# Fitting an antibody to an ArsR family regulator

An exposed hydrophobic side chain is easy to cover, but burying a polar group beside it costs that group its water, and a new hydrogen bond must repay the loss. This site on an ArsR family transcriptional regulator from Gammaproteobacteria posed both problems, mixing methionine, isoleucine, valine and leucine with amides, acids and a histidine.

Target sequence, possibly a single domain: MSFNQILTESIRLALLQALEQDPGYSHNENILQMILASVGHDVSADRVRTELRWLEEQGLLAITTVGELLIAKVTQRGVDVALGRSRIDGIGRARP

Starting antibody Fv: VH: QVQLKESGPGLVAPSQSLSITCTVSGFSLTRAFINWVRQPPGKGLEWLGMILFGGATKYNSALKSRLSISKDNSKSQVFLKMNSLHTDDTARYYCARIVNPENTYWGQGTTLTVSS VL: DIQMTQSPASLSASVGETVTITCRASGNVEILLAWYQQKQGKSPQLLVYYASILADGVPSRFSGSGSGTQYSLKINSLQPEDFGSYYCQHLYTPPYTFGGGTKLEIK

Predicted starting complex, target first:
């Protein structure tokens, strides 16, 4: 597993964890980018969108829009991954 | 019930320091960003700064050298400290959860008067 | 830092009139803009978020619009309970600055 793969898997986990931590289980992409930066993942807006869409394809979150702004809401399966109750290939492992 | 409540000294002399405590309930500080906002009498709202989930802070650029925001997650408290007070710092001080708009909550505010 | 220029600073209107308050941002805030109402002696209350979405419990006579650097709050059929102060705030990048405010007084 490459160093870049490890980083990608960590970003995906951080996104799910940020959404799980919100009382409404939801954040817009701008807030998610700021959260990632605060935990050491200083990534572009395009990168945030790429990983959000990937996570949506796995059924771990749903994306809606207001204008062109992406808003992500984590699913129950996404919560389980964020808390370490489930594992999906391509996402870092949360400690239960 | 989500609640935020500010408490502070009320009256402080110029050149001294301010310390205001925001006590929160109904949510964990590990799940929220907390903002500080002030409003001088008869004037508008001024954003002072914020503290993020992990403790990182952002500040109003003009006040940055005098401000410090910190928190204690176990006590559900966020602290605003401001040094070198002068009379222009007289205002009502609010803590607020306002970054995620669906979950926007304000405290009632606490008044600080800076006077000799 | 993005600055918010809000106008007018004060406004008098009669019950039943329609008023519009504007905010101009010094940089693109990409609809990350909120409007607040503040009654005398009270904390601000959220009216609008994402430039155009009404907060829960806000009457439909309020509406927000705009994109980029230019945003408006419109109050149709003004009611006595609508007087007070109004503020915009961007939530794009910190500092999350406010507009200067608008005092709305009923004639």
């Amino acid at each position: 597993m490459s160093f870049n793969q490890i980083l990608t898997e960590s970003i995906r986990l951080a996104l799910l964890q940020a959404l799980e931590q919100d009382p409404g289980y939801s954040h817009n992409e701008n807030i998610l980018q700021m959260i990632l930066a605060s935990v050491g993942h200083d990534v572009s807006a395009d990168r945030v969108r790429t990983e959000l869409r990937w996570l949506e394809e796995q059924g771990l979150l749903a994306i809606t829009t207001v204008g062109e702004l992406l808003i992500a809401k984590v699913t129950q399966r996404g919560v389980d991954v964020a808390l370490g109750r489930s594992r999906i290939d391509g996402i870092g492992r949360a400690r239960p | 019930q989500v609640q935020l409540k500010e408490s502070g000294p009320g009256l402080v002399a110029p050149s001294q320091s301010l310390s205001i405590t925001c006590t929160v309930s109904g949510f964990s500080l590990t799940r929220a960003f907390i903002n500080w906002v002030r409003q001088p009498p008869g004037k508008g709202l001024e954003w002072l700064g914020m503290i993020l989930f992990g403790g990182a802070t952002k500040y109003n650029s003009a006040l940055k050298s005098r401000l410090s925001i910190s928190k204690d997650n176990s006590k559900s408290q966020v602290f605003l400290k401001m040094n070198s007070l002068h009379t222009d710092d007289t205002a009502r001080y609010y803590c607020a959860r306002i970054v995620n708009p669906e979950n926007t909550y304000w405290g009632q505010g606490t008044t600080l008067t800076v006077s000799s | 830092d993005i600055q918010m220029t809000q106008s007018p600073a004060s406004l008098s209107a009669s019950v039943g009139e329609t008023v519009t308050i504007t905010c101009r941002a010094s940089g693109n805030v990409e609809i990350l803009l909120a409007w607040y109402q503040q009654k005398q002696g009270k904390s601000p209350q959220l009216l609008v978020y994402y430039a155009s979405i009404l907060a829960d419990g806000v009457p439909s006579r309020f509406s927000g619009s705009g994109s980029g650097t230019q945003y408006s709050l419109k109050i149709n059929s003004l009611q006595p309970e609508d007087f007070g102060s109004y503020y915009c705030q961007h939530l794009y990048t910190p500092p999350y600055t406010f507009g200067g405010g608008t005092k709305l007084e009923i004639k």

Residues are numbered sequentially along each chain. All structures and binding effects here came from computation, not experiment. Each mutant was compared with the parent sequence, the best design up to that point.

## 1. Heavy L52E and light L32S

Heavy L52E with light L32S left predicted affinity about level, and the parent stood. Heavy Glu52 gained a hydrogen bond to target Ser38, while the small light Ser32 gave up leucine's packing against target Asn30 and Leu69. Gain and loss may have cancelled.

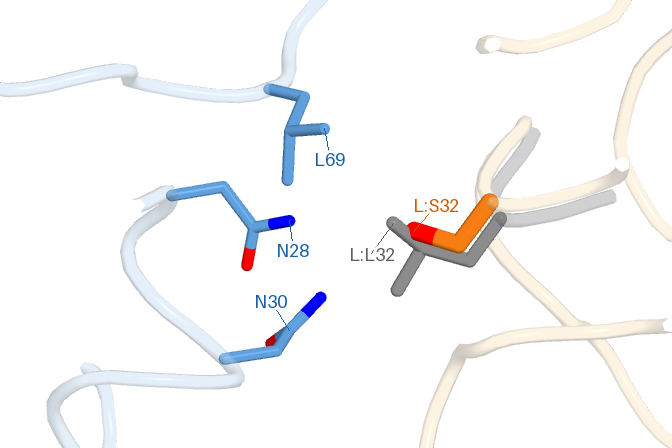
Light L32S near target Asn28, Asn30 and Leu69, with the old side chain gray, the new one orange and target residues blue. Dashes in these pictures mark polar contacts in a single prediction; the description keeps to bonds found in a majority of the models.

## 2. Heavy N100T and light Y50R/P94S

Predicted affinity fell sharply with heavy N100T and light Y50R/P94S. In the parent, heavy Asn100 hydrogen-bonded to target Asp22 and the Ser26 backbone, light Tyr50 bonded to target Asn28 and covered Val66, Leu69 and Ile71, and light Pro94 met target Met34. The mutant could not be placed reliably, leaving the cause unresolved.

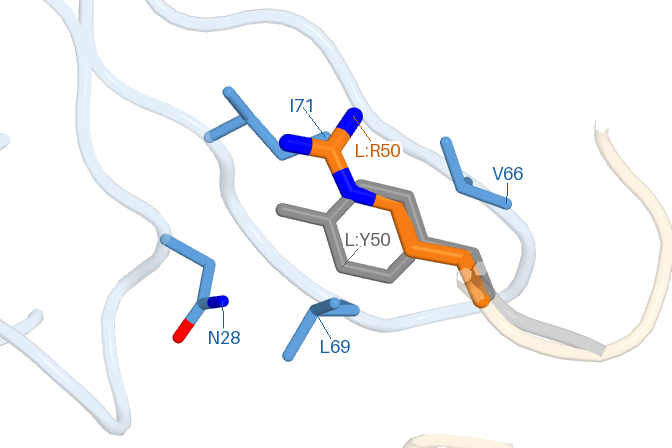
Light Y50R, overlaid on the parent's pose, near target Asn28, Val66, Leu69 and Ile71.

## 3. Light L32V/P94M

Light L32V/P94M was far inferior by the score. Light Val32 kept target Leu69 but lost Asn30, and light Met94 still met target Met34. Light Ile31 and Ile53 lost contact with target Leu69 and Val66, respectively, suggesting looser seating on that hydrophobic patch.

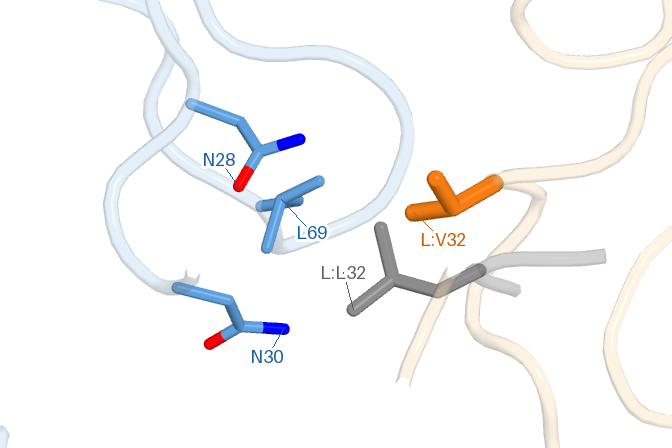
Light L32V beside target Asn28, Asn30 and Leu69.

## 4. Heavy F33I

The predicted effect of heavy F33I was neutral, and it was not kept. Phenylalanine had rested against target Met34 and Ile35, whereas isoleucine only grazed Met34. Heavy Met50 picked up contact with that methionine, perhaps compensating.

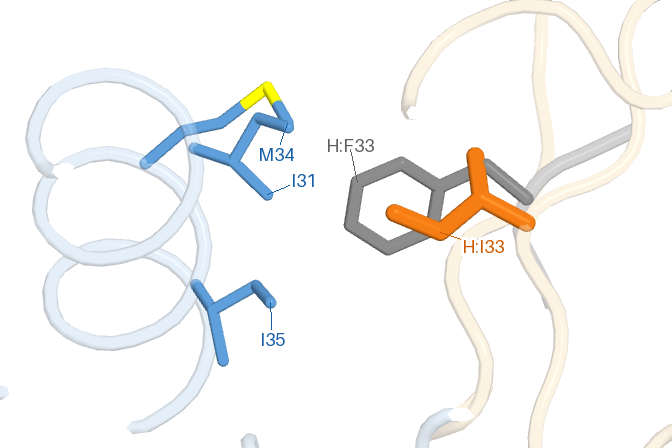
Heavy F33I beside target Ile31, Met34 and Ile35.

## 5. Heavy N103F

Predicted affinity rose with heavy N103F, which entered the parent sequence. Asparagine had only skimmed target Asp22 and Gly24, but the phenyl ring lay against Pro23 and Gly24. Covering this loop apparently outweighed the loss of heavy Asn100's bond to the target Ser26 backbone.

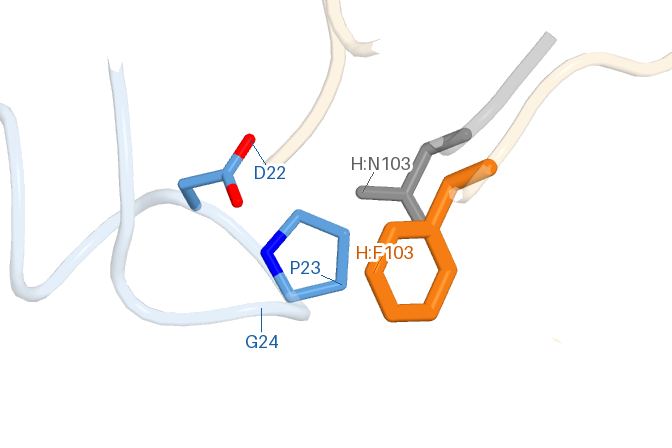
Heavy N103F beside target Asp22, Pro23 and Gly24.

## 6. Light Y50W/P94L

Light Y50W/P94L was computed to be strongly unfavorable. Light Trp50 retained only target Ile71, losing Val66, Leu69 and the Asn28 hydrogen bond, while light Leu94 still touched target Met34. The larger ring may have fitted poorly, and light Glu30 also ended up near the like-charged target Glu68.

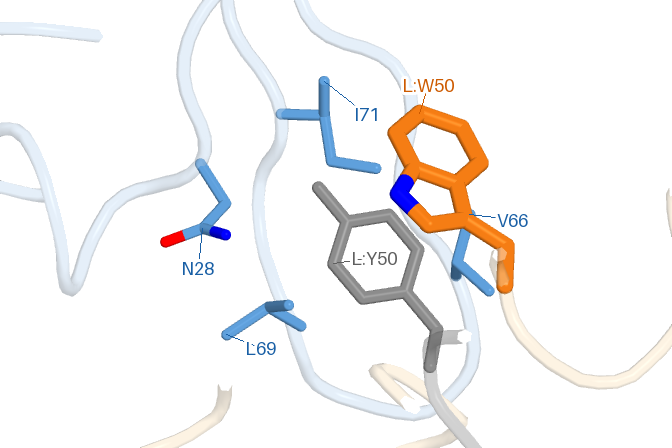
Light Y50W beside target Asn28, Val66, Leu69 and Ile71.

## 7. Light T93N

Light T93N scarcely changed predicted affinity and was dropped. Threonine had made no consistent contact, and asparagine merely brushed target Asn30, as expected of a peripheral position.

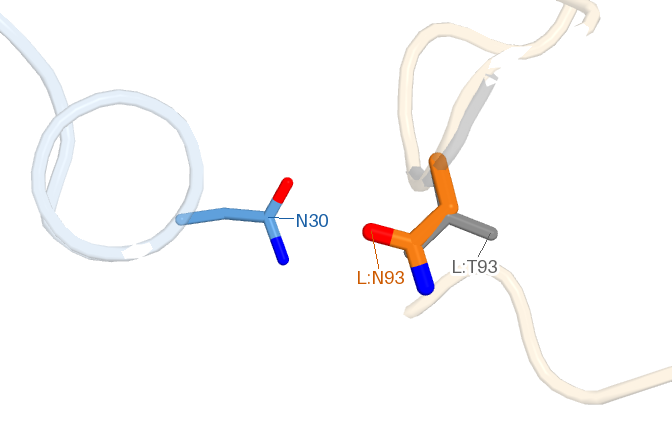
Light T93N near target Asn30.

## 8. Heavy V99I and light Y50F/Y92F

Predicted affinity decreased with heavy V99I and light Y50F/Y92F. Heavy Ile99 kept contact with target Ile31, and light position 92 stayed marginal. Light Phe50 still covered target Val66, Leu69 and Ile71 but lacked the hydroxyl to bond with Asn28, the likeliest explanation among the three mutations.

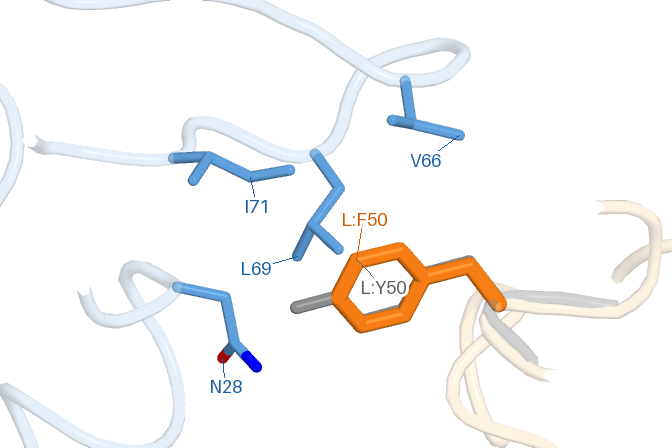
Light Y50F beside target Asn28, Val66, Leu69 and Ile71.

## 9. Heavy G54N/I98M

Heavy G54N/I98M was superior by the score and became the parent. Where glycine had offered no side chain, heavy Asn54 hydrogen-bonded to target Ser38; heavy Met98 only grazed target Ile31. Heavy Phe33 gained target His27 and Ile31, while heavy Val99 and Phe103 lost their packing, so the benefit could not be assigned to one bond.

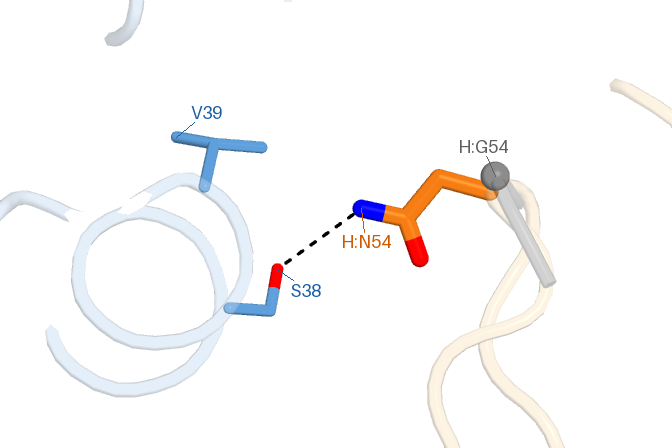
Heavy G54N beside target Ser38 and Val39.

## 10. Heavy T30D/N54G and light L32S

Heavy T30D/N54G with light L32S had a strongly negative predicted effect. Heavy Gly54 surrendered the bond to target Ser38, heavy Asp30 lost a faint touch on target Gln21, and light Ser32 packed less than leucine. Since that serine had been tolerated in mutant 1, the heavy mutations were the stronger suspects.

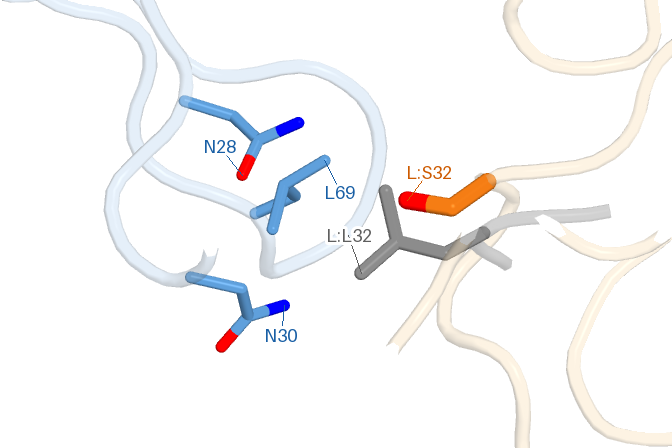
Light L32S near target Asn28, Asn30 and Leu69.

## 11. Heavy F33Y and light L32T/Y92G

Predicted affinity increased with heavy F33Y and light L32T/Y92G, and all three were carried forward. Heavy Tyr33 added a hydrogen bond to target His27, keeping His27 and Ile35 covered while releasing Ile31 and Met34. Both light positions shed contacts with target Asn30, and heavy Arg31 lost its salt bridge to target Glu20. The new hydroxyl was a plausible, though unisolated, source of the gain.

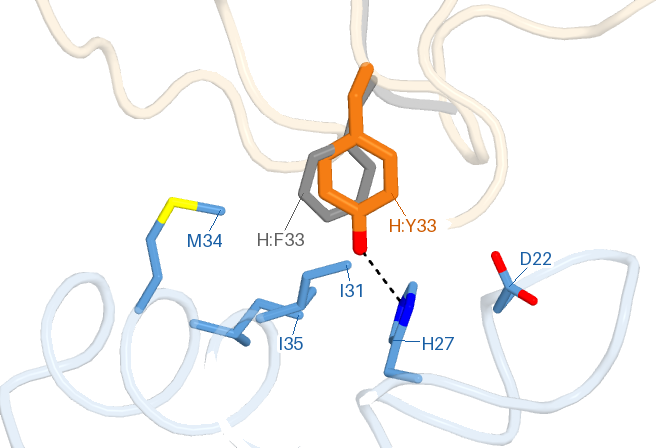
Heavy F33Y among target Asp22, His27, Ile31, Met34 and Ile35.

## 12. Heavy Y33T and light Y50N

Heavy Y33T with light Y50N made predicted affinity fall steeply. Heavy Thr33 no longer engaged target His27 or Ile35, and light Asn50 only brushed target Ile71. Heavy Asn100 also lost hydrogen bonds. Small polar side chains seemingly lacked the reach and surface of the tyrosines.

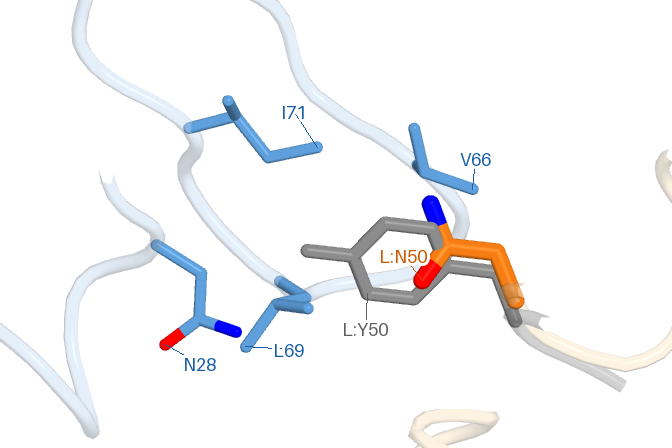
Light Y50N near target Asn28, Val66, Leu69 and Ile71.

## 13. Heavy P101I

Heavy P101I was level with the parent by the score, so proline stayed. Both residues rested against target Ile31, suggesting that either nonpolar shape sufficed.

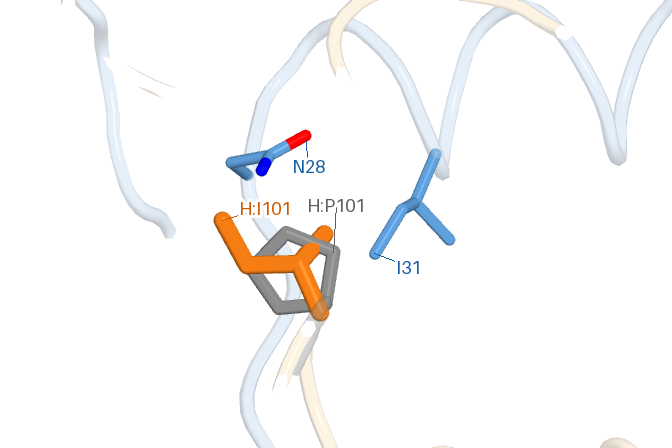
Heavy P101I beside target Asn28 and Ile31.

## 14. Heavy R31I/Y33F/N54G

Heavy R31I/Y33F/N54G was computed to be very unfavorable. Heavy Ile31 could not reproduce arginine's bonds to the target Gln21 and Asp22 backbone. Heavy Phe33 regained nonpolar contacts but lost the bond to target His27, and heavy Gly54 lost target Ser38. Heavy Asn100's bonds vanished too; hydrophobic contact apparently could not replace this polar network.

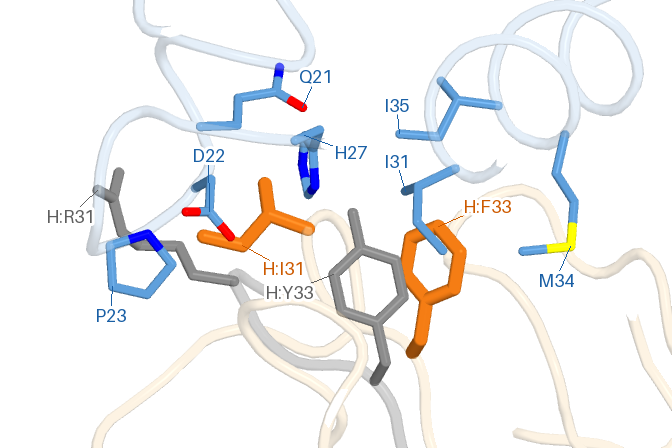
Heavy Y33F and R31I among target Gln21, Asp22, Pro23, His27, Ile31, Met34 and Ile35.

## 15. Heavy R31G and light P94R

Predicted affinity decreased greatly with heavy R31G and light P94R. Glycine lost the arginine's backbone bonds and most of its contact with target Gln21 and Pro23, and heavy Asn100 released target Asp22 and His27. Light Arg94 still touched target Met34, but placed a charge beside a nonpolar group. Either mutation could have contributed.

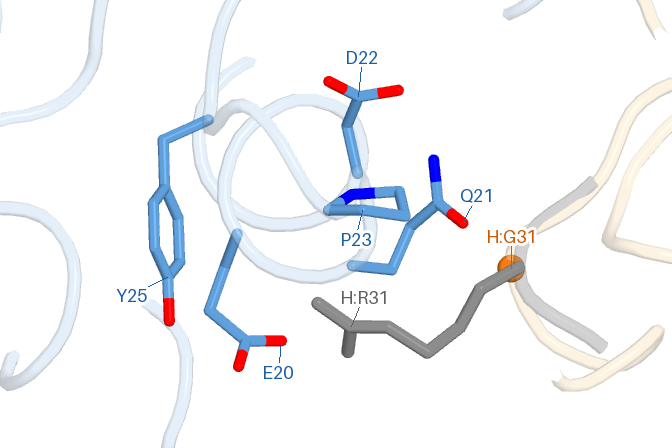
Heavy R31G near target Glu20, Gln21, Asp22, Pro23 and Tyr25.

## 16. Heavy F53Y and light E30R/G92D

Heavy F53Y with light E30R/G92D had little predicted effect and was not adopted. Heavy Tyr53 kept phenylalanine's contacts with target Gln21 and Ile35. Light Asp92 hydrogen-bonded to target Asn30, and light Arg30 formed a salt bridge with target Glu29 but approached Arg49. Repulsion and desolvation may have offset the new bonds.

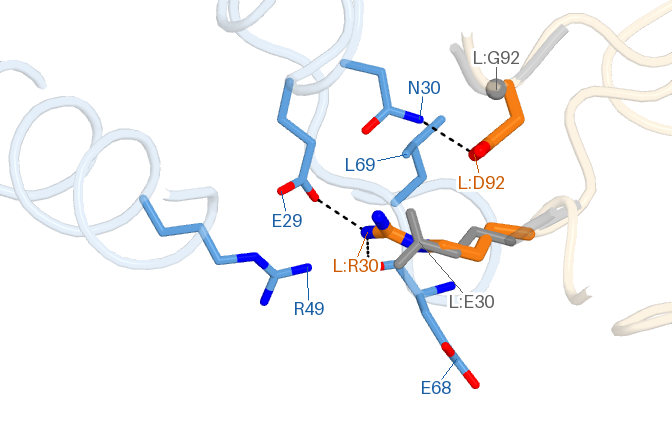
Light E30R/G92D near target Glu29, Asn30, Arg49, Glu68 and Leu69.

## 17. Heavy N54V

Predicted affinity fell markedly with heavy N54V alone. Valine's side chain could not hydrogen-bond to target Ser38, and heavy Asn100 lost target Asp22, although heavy Arg31 regained its bridge to target Glu20. This supported a role for the amide, though valine's branching may also have strained the loop.

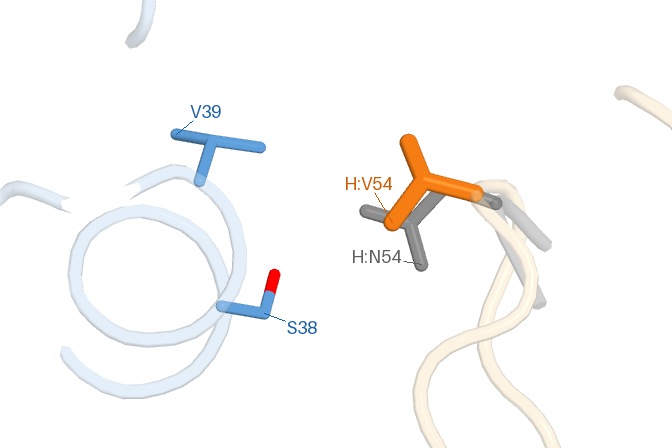
Heavy N54V beside target Ser38 and Val39.

## What this target wants from a binder

Mutant 11 was the best design overall, far superior to the start by the score, with a confidently modelled interface. It carried heavy F33Y/G54N/I98M/N103F and light L32T/Y92G.

Its sequence: VH: QVQLKESGPGLVAPSQSLSITCTVSGFSLTRAYINWVRQPPGKGLEWLGMILFNGATKYNSALKSRLSISKDNSKSQVFLKMNSLHTDDTARYYCARMVNPEFTYWGQGTTLTVSS VL: DIQMTQSPASLSASVGETVTITCRASGNVEITLAWYQQKQGKSPQLLVYYASILADGVPSRFSGSGSGTQYSLKINSLQPEDFGSYYCQHLGTPPYTFGGGTKLEIK

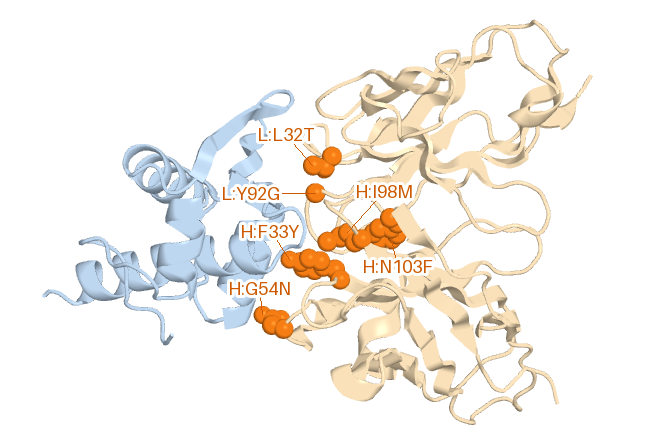
The final complex, with the target pale blue, the antibody pale orange and side chains differing from the start as orange spheres.

The predictions favored hydrogen bonds set among nonpolar contacts. On the heavy chain, that meant Arg31 for the target Gln21 and Asp22 backbone, Asn54 for target Ser38, and Asn100 for target Asp22, Ser26 and His27. Two tyrosines supplied both ring and hydroxyl: heavy Tyr33 at target His27 and Ile35, and light Tyr50 at target Asn28, Val66, Leu69 and Ile71.

Nonpolar contact came from heavy Phe53 at target Ile35, heavy Pro101 at target Ile31, and heavy Met50, Leu52 and light Pro94 around target Met34. Heavy Phe103 was favorable when introduced, although its packing did not persist. Light positions 32, 92 and 93 seemed more permissive.

The predictions argued against removing the heavy-chain hydrogen bonds or replacing light Tyr50 or Pro94, though those light residues were only ever changed alongside others. Added salt bridges brought no evident predicted gain, and none made up for disrupting the hydrogen-bond network.